A helical minibinder against a bacterial VOC domain-containing protein

The starting design is an 83-residue minibinder that lays its third helix across the strands of its target, a bacterial VOC domain-containing protein.

Target sequence: MEKKVVNWMEVNSPNAAEAFAFYSAVFGWTKSEVDMGEMGMYTMLHEAGKEEPFAGIMEMKGPDWEGIPPHWMTYFHTDDINSSCDKIKAAGGNIHHGPFEIPGTGMIAVCSDAHGAHFSLHQPTPQ

Starting design: PTLEQVERMMRRLLRMLKRLMRSPKPPSEATLDRVERMLEEVADDIQELEDAGEDDPEDIEVAWFQLFYLYKMLFLVIMKHSQ

A model of the two together, with the target as the first chain:
Amino acid sequence: MEKKVVNWMEVNSPNAAEAFAFYSAVFGWTKSEVDMGEMGMYTMLHEAGKEEPFAGIMEMKGPDWEGIPPHWMTYFHTDDINSSCDKIKAAGGNIHHGPFEIPGTGMIAVCSDAHGAHFSLHQPTPQ
Amino acid sequence: PTLEQVERMMRRLLRMLKRLMRSPKPPSEATLDRVERMLEEVADDIQELEDAGEDDPEDIEVAWFQLFYLYKMLFLVIMKHSQ
């Protein structure tokens, strides 16, 4: 299996339907949705013709989200999350939370670079 | 655990995360650790229910998506307060 640079990415948007319409018009992406009940709909983004999603849309609807500008969050692949976190700190970045495990998904850390640009690390669970 | 118990815990986590998102102050490390432990417990419970095979598989799939949504809320809380 070829190693990915980006394992997942997610746009955090005030309106998931409008965000999807935009990216579909620009890139031809399609969607699948999961009804999460009280949490609303979760939207996954697919390359046209692909069954595996590559990204998501998280809707930031309502007053809880005021003051958070719309943005993309990128989950970069790492084979060794502890080593990557050490390198981030040595390079002047920050580890804001983690590493921690999400069962079934792998290890995650929430990070920023030396200028405050946020990103996450993902070490997939070995098969 | 039962699926009802898992769903109740996830609703509790949702309320906690919404309060943290609205707060002007960053959450303490102790609060973040507690939320993370609760999420891990939910994850373990969903896995146990899935392994038991007694619930509708579609309901288990939805529960996994709900859990991943809650983790992503936690990440946004962290990001908002790390500026």

Along helix 3, binder Phe65, Gln66 and Tyr69 meet a patch containing target Met36, Met39 and Met58, while binder Tyr71, Phe75 and Ile78 face the region of target His96, His97 and Phe100. Helix 1 reaches the target loop carrying Asp64 and Trp65, and helix 2 passes target Pro103. All structures and binding effects here are computed, not measured, and may be mistaken. Each mutant is made from and compared with the incumbent, the best design so far.

Changing binder valine 62 to threonine, in helix 3, leaves predicted binding about the same. Both side chains only graze target Asp35 and Met36, so the added hydroxyl appears to find no partner. The starting design remains the incumbent.

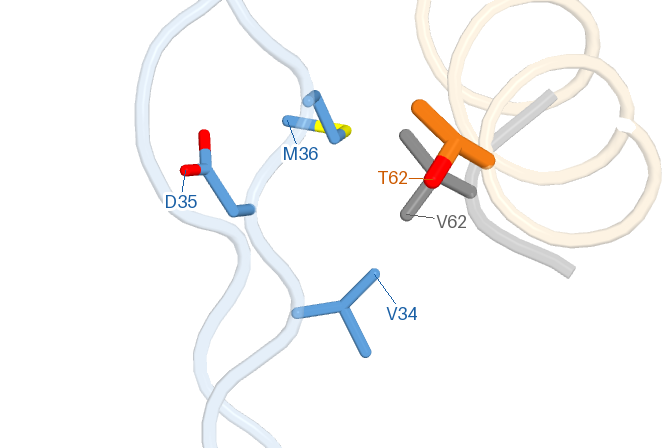
Valine 62 (gray) to threonine (orange), with target Val34, Asp35 and Met36 in blue. Each close-up shows one of several predicted models, with close polar atoms joined by dashes; the text counts only contacts that most of the models share.

Phenylalanine 68 to alanine, also in helix 3, makes little difference to predicted binding. In this design the ring merely brushes target Ile102 and Thr105, and alanine makes no lasting contact. A ring so loosely engaged probably has little to lose.

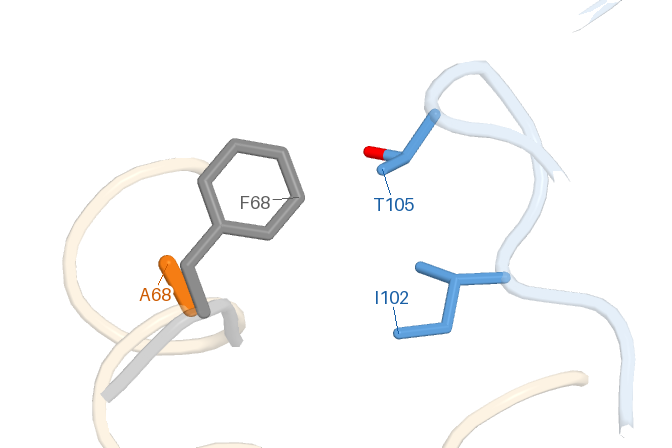
Phenylalanine 68 to alanine, with target Ile102 and Thr105.

With tyrosine 69 changed to phenylalanine, predicted binding is essentially unchanged. Either ring rests against target Met36, Met39 and Met58, whose flexible side chains suit aromatic faces. The tyrosine hydroxyl seems dispensable.

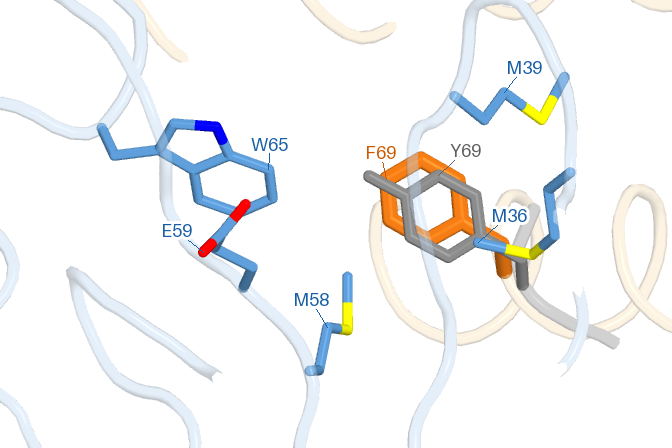
Tyrosine 69 to phenylalanine, with target Met36, Met39, Met58, Glu59 and Trp65.

Isoleucine 78 to histidine, near the end of helix 3, gives weaker predicted binding. Isoleucine lies against target His96 and His97, whereas histidine scarcely reaches His96. The flat, polar ring probably fills this space less well than a branched hydrocarbon, and new contacts elsewhere do not compensate.

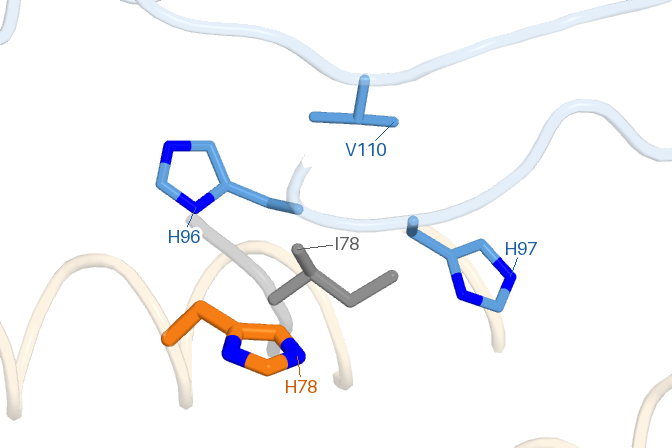
Isoleucine 78 to histidine, with target His96, His97 and Val110.

Predicted binding holds level when binder methionine 73, in helix 3, becomes leucine. Leucine keeps the contact with target Trp65 and adds one with Met58, which suggests that either nonpolar side chain serves. Methionine stays.

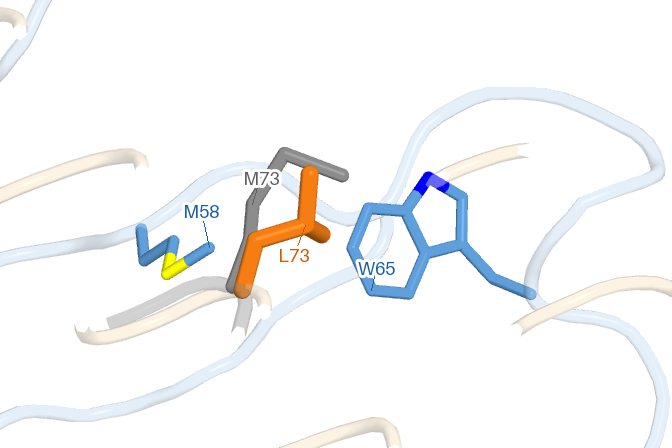
Methionine 73 to leucine, with target Met58 and Trp65.

One turn along, leucine 76 to tyrosine has no clear effect on predicted binding. Leucine touches target Asn12, Met58 and Trp65; tyrosine keeps Trp65, reaches Ile68 and hydrogen-bonds to the target's His71. Other contacts shift too, with binder Met21 leaving target Ile68, so gains and losses may cancel.

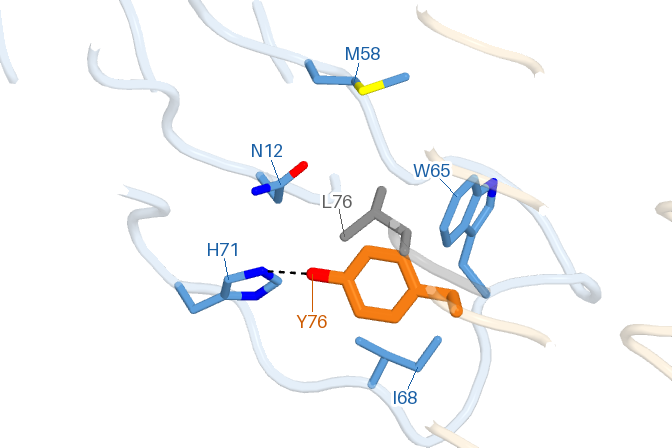
Leucine 76 to tyrosine, with target Asn12, Met58, Trp65, Ile68 and His71.

Changing binder tyrosine 71 to histidine, in helix 3, makes predicted binding stronger. Tyrosine lies against target Phe100 and Ile102. The smaller ring keeps Phe100 and both touches and hydrogen-bonds to target His97, a pairing that plausibly explains the gain. Elsewhere, binder Lys18 forms a salt bridge with target Asp64, and binder Ile46 and Trp64 make new contacts with target Pro103, which may also help. This mutant becomes the incumbent.

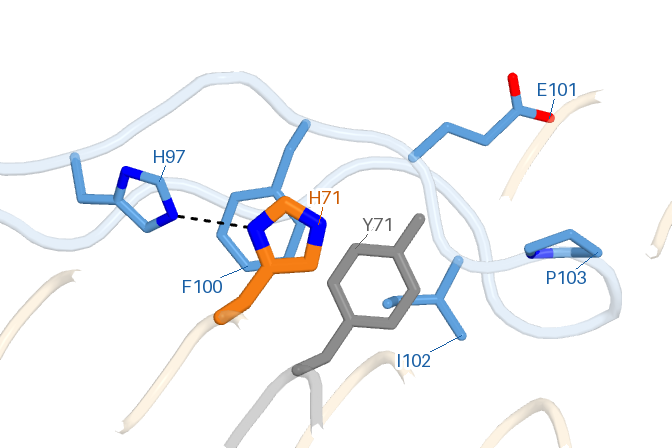
Tyrosine 71 to histidine, with target His97, Phe100, Glu101, Ile102 and Pro103.

In helix 1, leucine 14 to tyrosine weakens predicted binding. Leucine sits against target Met39, and tyrosine adds Glu38. Across the interface, however, binder Ile46 and Trp64 lose contacts with target Pro103 and Gly104, suggesting that the bulky ring shifts the way the binder sits.

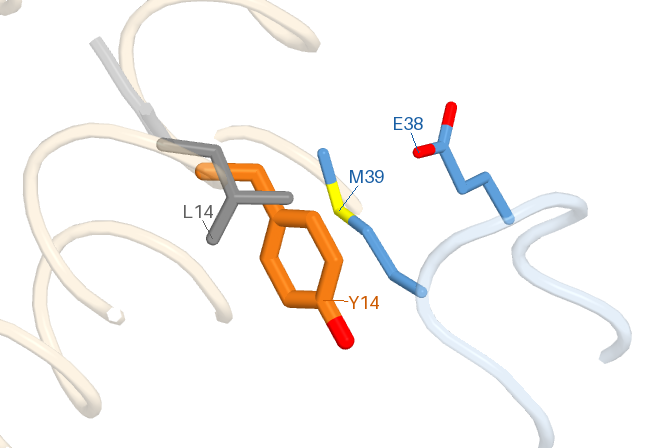
Leucine 14 to tyrosine, with target Glu38 and Met39.

Glutamate 50 to methionine, in helix 2, leaves predicted binding much as it is. Glutamate skims target Pro103 and Gly104, while methionine settles onto the nonpolar proline ring. The salt bridge from binder Lys18 to target Asp64 disappears, perhaps offsetting any benefit, and the mutation is not kept.

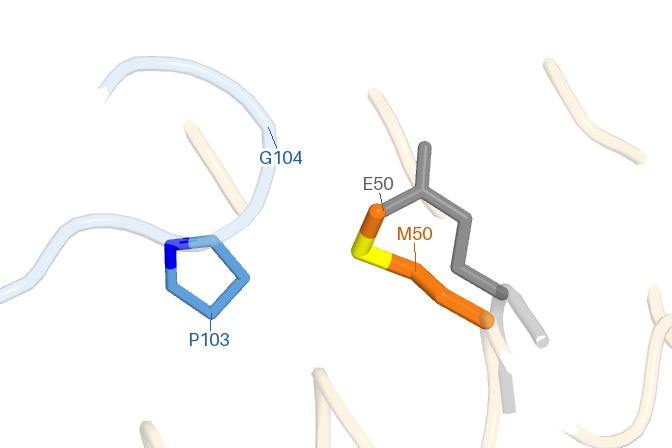
Glutamate 50 to methionine, with target Pro103 and Gly104.

When glutamine 66 in helix 3 becomes tyrosine, predicted binding is far weaker. Glutamine fits against target Met36 and Met39 and hydrogen-bonds to the Met36 backbone; tyrosine retains only the contact with Met39. A backbone bond demands exact reach and direction, which the rigid ring apparently cannot supply. Contacts with target Pro103 and Gly104 are lost as well.

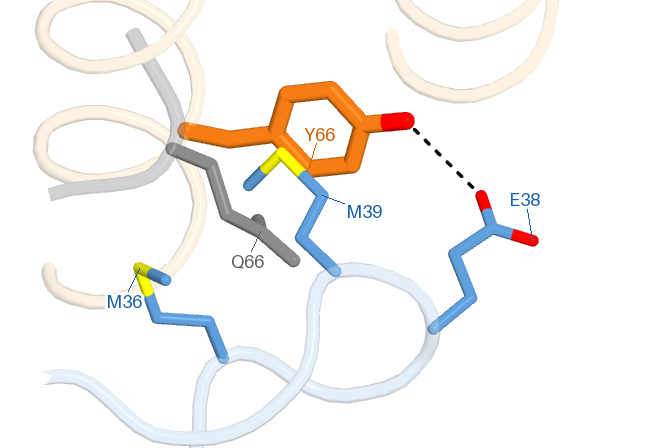
Glutamine 66 to tyrosine, with target Met36, Glu38 and Met39.

Lysine 18 to asparagine, in helix 1, yields weaker predicted binding. The long, positive lysine forms a salt bridge with target Asp64, which the short, neutral asparagine hardly reaches. Binder Arg22 also loses its bridge to Asp64, and binder Tyr69 and Met73 leave target Trp65, so the hold on this whole loop seems to loosen.

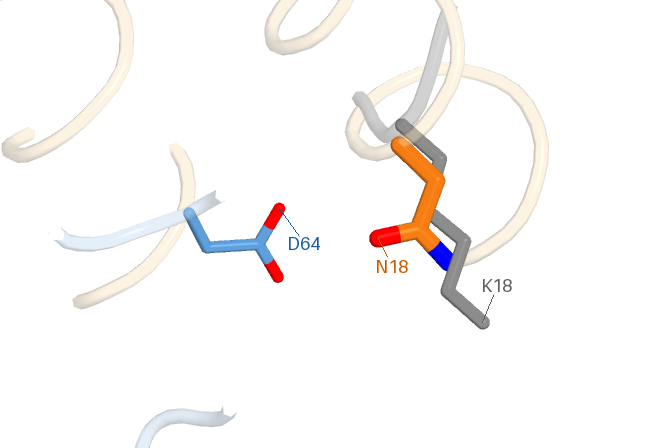
Lysine 18 to asparagine, with target Asp64.

With isoleucine 46 changed to phenylalanine in helix 2, predicted binding is weaker. Both residues rest on target Pro103, so the local contact does not explain the result. The larger ring may nudge the binder, since contacts change around target Asp64 and Trp65 and binder Lys18 loses its salt bridge.

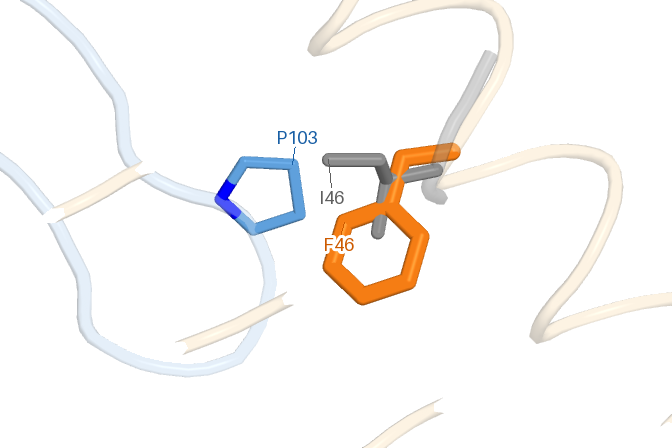
Isoleucine 46 to phenylalanine, with target Pro103.

Phenylalanine 68 to methionine weakens predicted binding. In the incumbent, which carries binder His71, the ring nestles among target Glu10, Met58, Tyr75, Ile102 and Ile108, and methionine keeps only Ile102. Contacts with target Pro103 and Gly104 also fall away. Alanine is tolerated here in the starting design, where the ring is hardly engaged, so the value of this phenylalanine appears to depend on how it is seated.

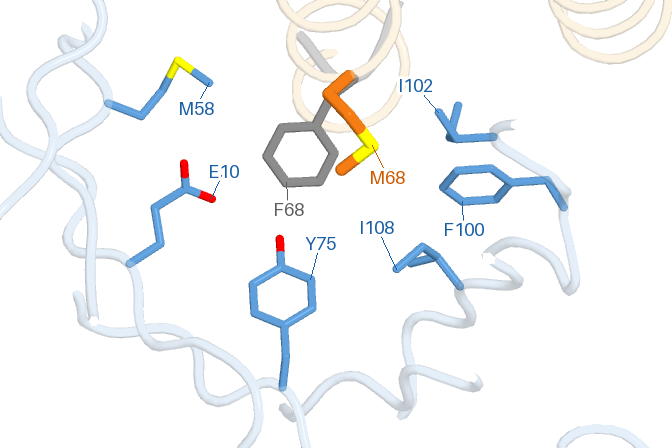
Phenylalanine 68 to methionine, with target Glu10, Met58, Tyr75, Phe100, Ile102 and Ile108.

Binder tryptophan 64 to isoleucine, in helix 3, gives stronger predicted binding. Tryptophan covers target Pro103 and Gly104 and hydrogen-bonds to the Pro103 backbone, while isoleucine simply touches the proline. The contacts do not account for the gain, although a compact side chain may be easier to accommodate beside this loop. The new incumbent carries both Ile64 and His71.

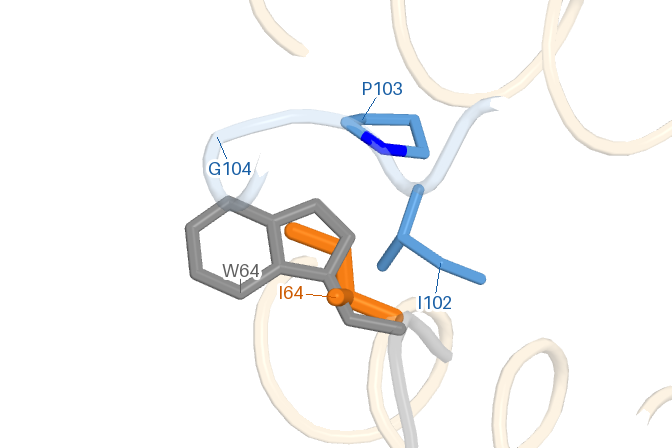
Tryptophan 64 to isoleucine, with target Ile102, Pro103 and Gly104.

Arginine 11 to histidine, in helix 1, produces no appreciable change in predicted binding. Arginine makes only glancing contact with target Glu38 in the incumbent, whereas histidine lies against it and forms a hydrogen bond. Competition from water may leave that bond worth little, and arginine stays.

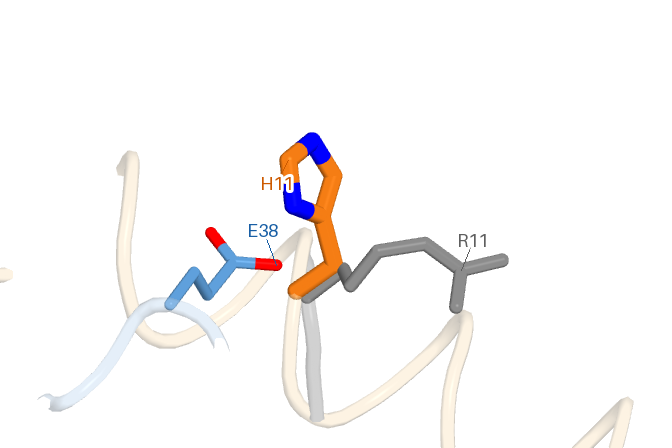
Arginine 11 to histidine, with target Glu38.

Predicted binding is about the same after isoleucine 46 is changed to valine. Though a carbon shorter, valine still reaches target Pro103. Taken with the phenylalanine mutant, this suggests that a compact, branched side chain is enough here. The incumbent keeps isoleucine.

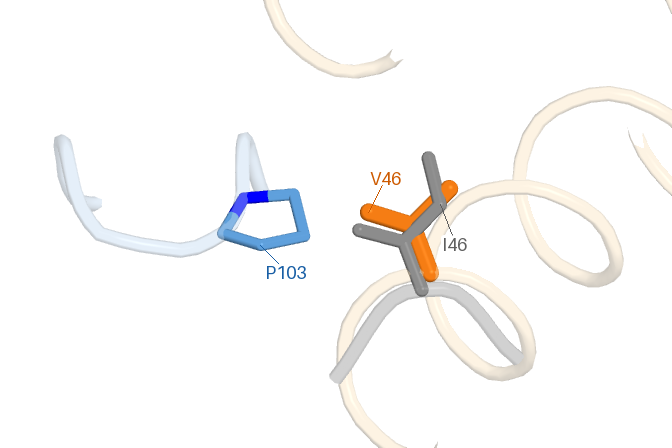
Isoleucine 46 to valine, with target Pro103.

Changing binder histidine 71 to valine makes predicted binding much weaker. Valine still touches target Phe100 but loses both the packing and the hydrogen bond with His97. Binder Ile64 and Leu67 also part from target Pro103 and Ile102, respectively. Since tyrosine, histidine and valine all reach Phe100, engagement of His97 is the likeliest reason that histidine fares best.

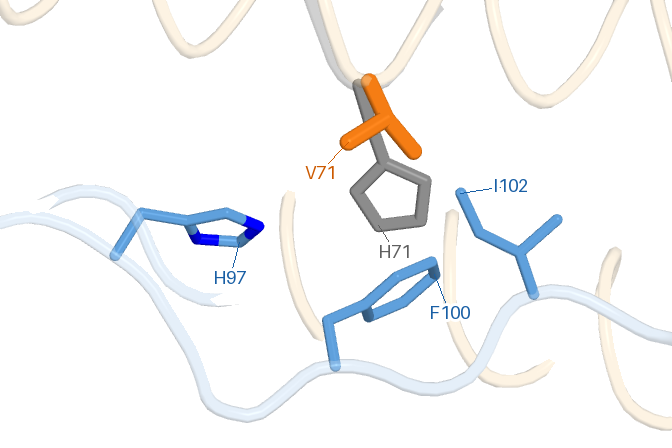
Histidine 71 to valine, with target His97, Phe100 and Ile102.

Leucine 14 to isoleucine leaves predicted binding level, and leucine is retained. In this incumbent leucine touches target Glu38 and Met39, and isoleucine keeps only Met39. As tyrosine also reaches Glu38 without benefit, a modest aliphatic group against Met39 seems to be what suits the position.

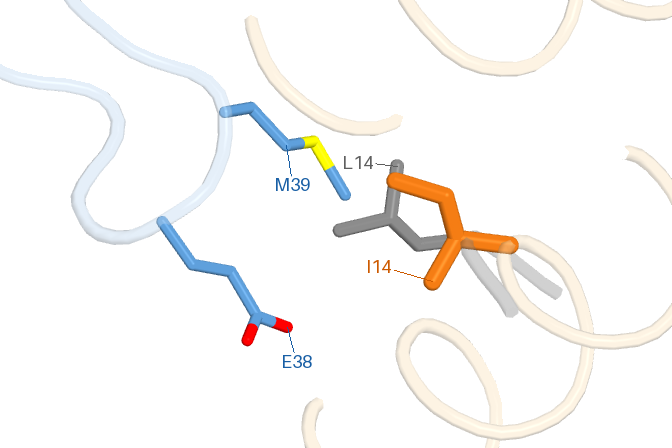
Leucine 14 to isoleucine, with target Glu38 and Met39.

With tyrosine 69 changed to lysine, predicted binding is stronger. Tyrosine lies against target Met36, Met39 and Met58. Lysine runs along Met36, Met58 and Met60 and hydrogen-bonds to the backbone of target Met39 and Glu59. Its hydrocarbon stem probably replaces the ring's packing, while its amino group reaches carbonyls that neither tyrosine nor phenylalanine engages. Binder Lys72 loses its salt bridge to target Glu10 and its hydrogen bond to Asn12, yet the mutant becomes the incumbent.

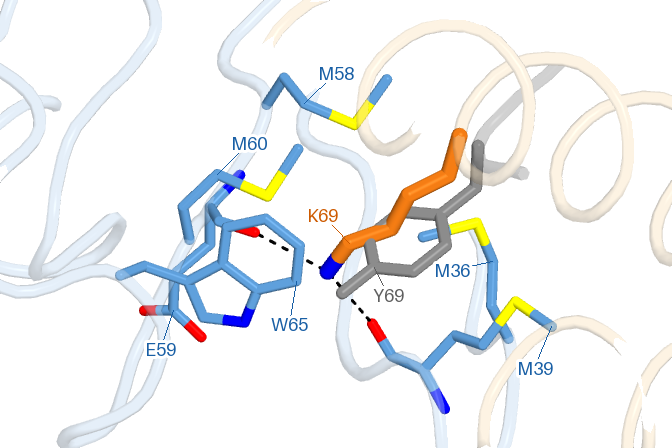
Tyrosine 69 to lysine, with target Met36, Met39, Met58, Glu59, Met60 and Trp65.

The best design overall combines tyrosine 71 to histidine, tryptophan 64 to isoleucine and tyrosine 69 to lysine, all in helix 3. Its predicted binding is far stronger than that of the starting design, and its interface is modelled with confidence.

Final design: PTLEQVERMMRRLLRMLKRLMRSPKPPSEATLDRVERMLEEVADDIQELEDAGEDDPEDIEVAIFQLFKLHKMLFLVIMKHSQ

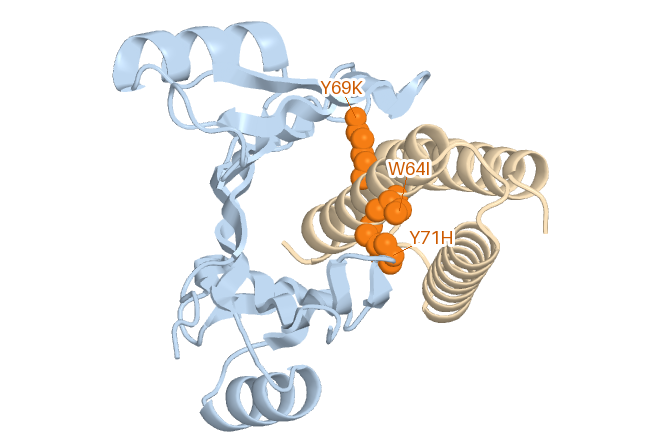
The whole final complex, with the target pale blue, the binder pale orange and the side chains that differ from the start as orange spheres.

Against this target, the predictions favor a helix that combines nonpolar packing with precisely placed hydrogen bonds. At the methionine patch, they favor binder Gln66 and Lys69, flexible side chains that lie along the methionines and bond to target backbone. Binder position 71 does best with histidine, which engages target His97 as well as Phe100. Position 68, once seated among target Met58, Tyr75 and Ile108, prefers phenylalanine to methionine, and position 78 prefers isoleucine to histidine against target His96 and His97.

On the flanks, the predictions favor compact aliphatic residues at binder positions 46 and 64 beside target Pro103, and at position 14 beside target Met39, together with a long, positive side chain at position 18 for target Asp64. They disfavor large aromatic rings at binder positions 14, 46 and 64, and above all mutations that give up the hydrogen bonds from positions 66 and 71. Added contacts alone, as at binder positions 11, 50, 73 and 76, bring no clear predicted gain.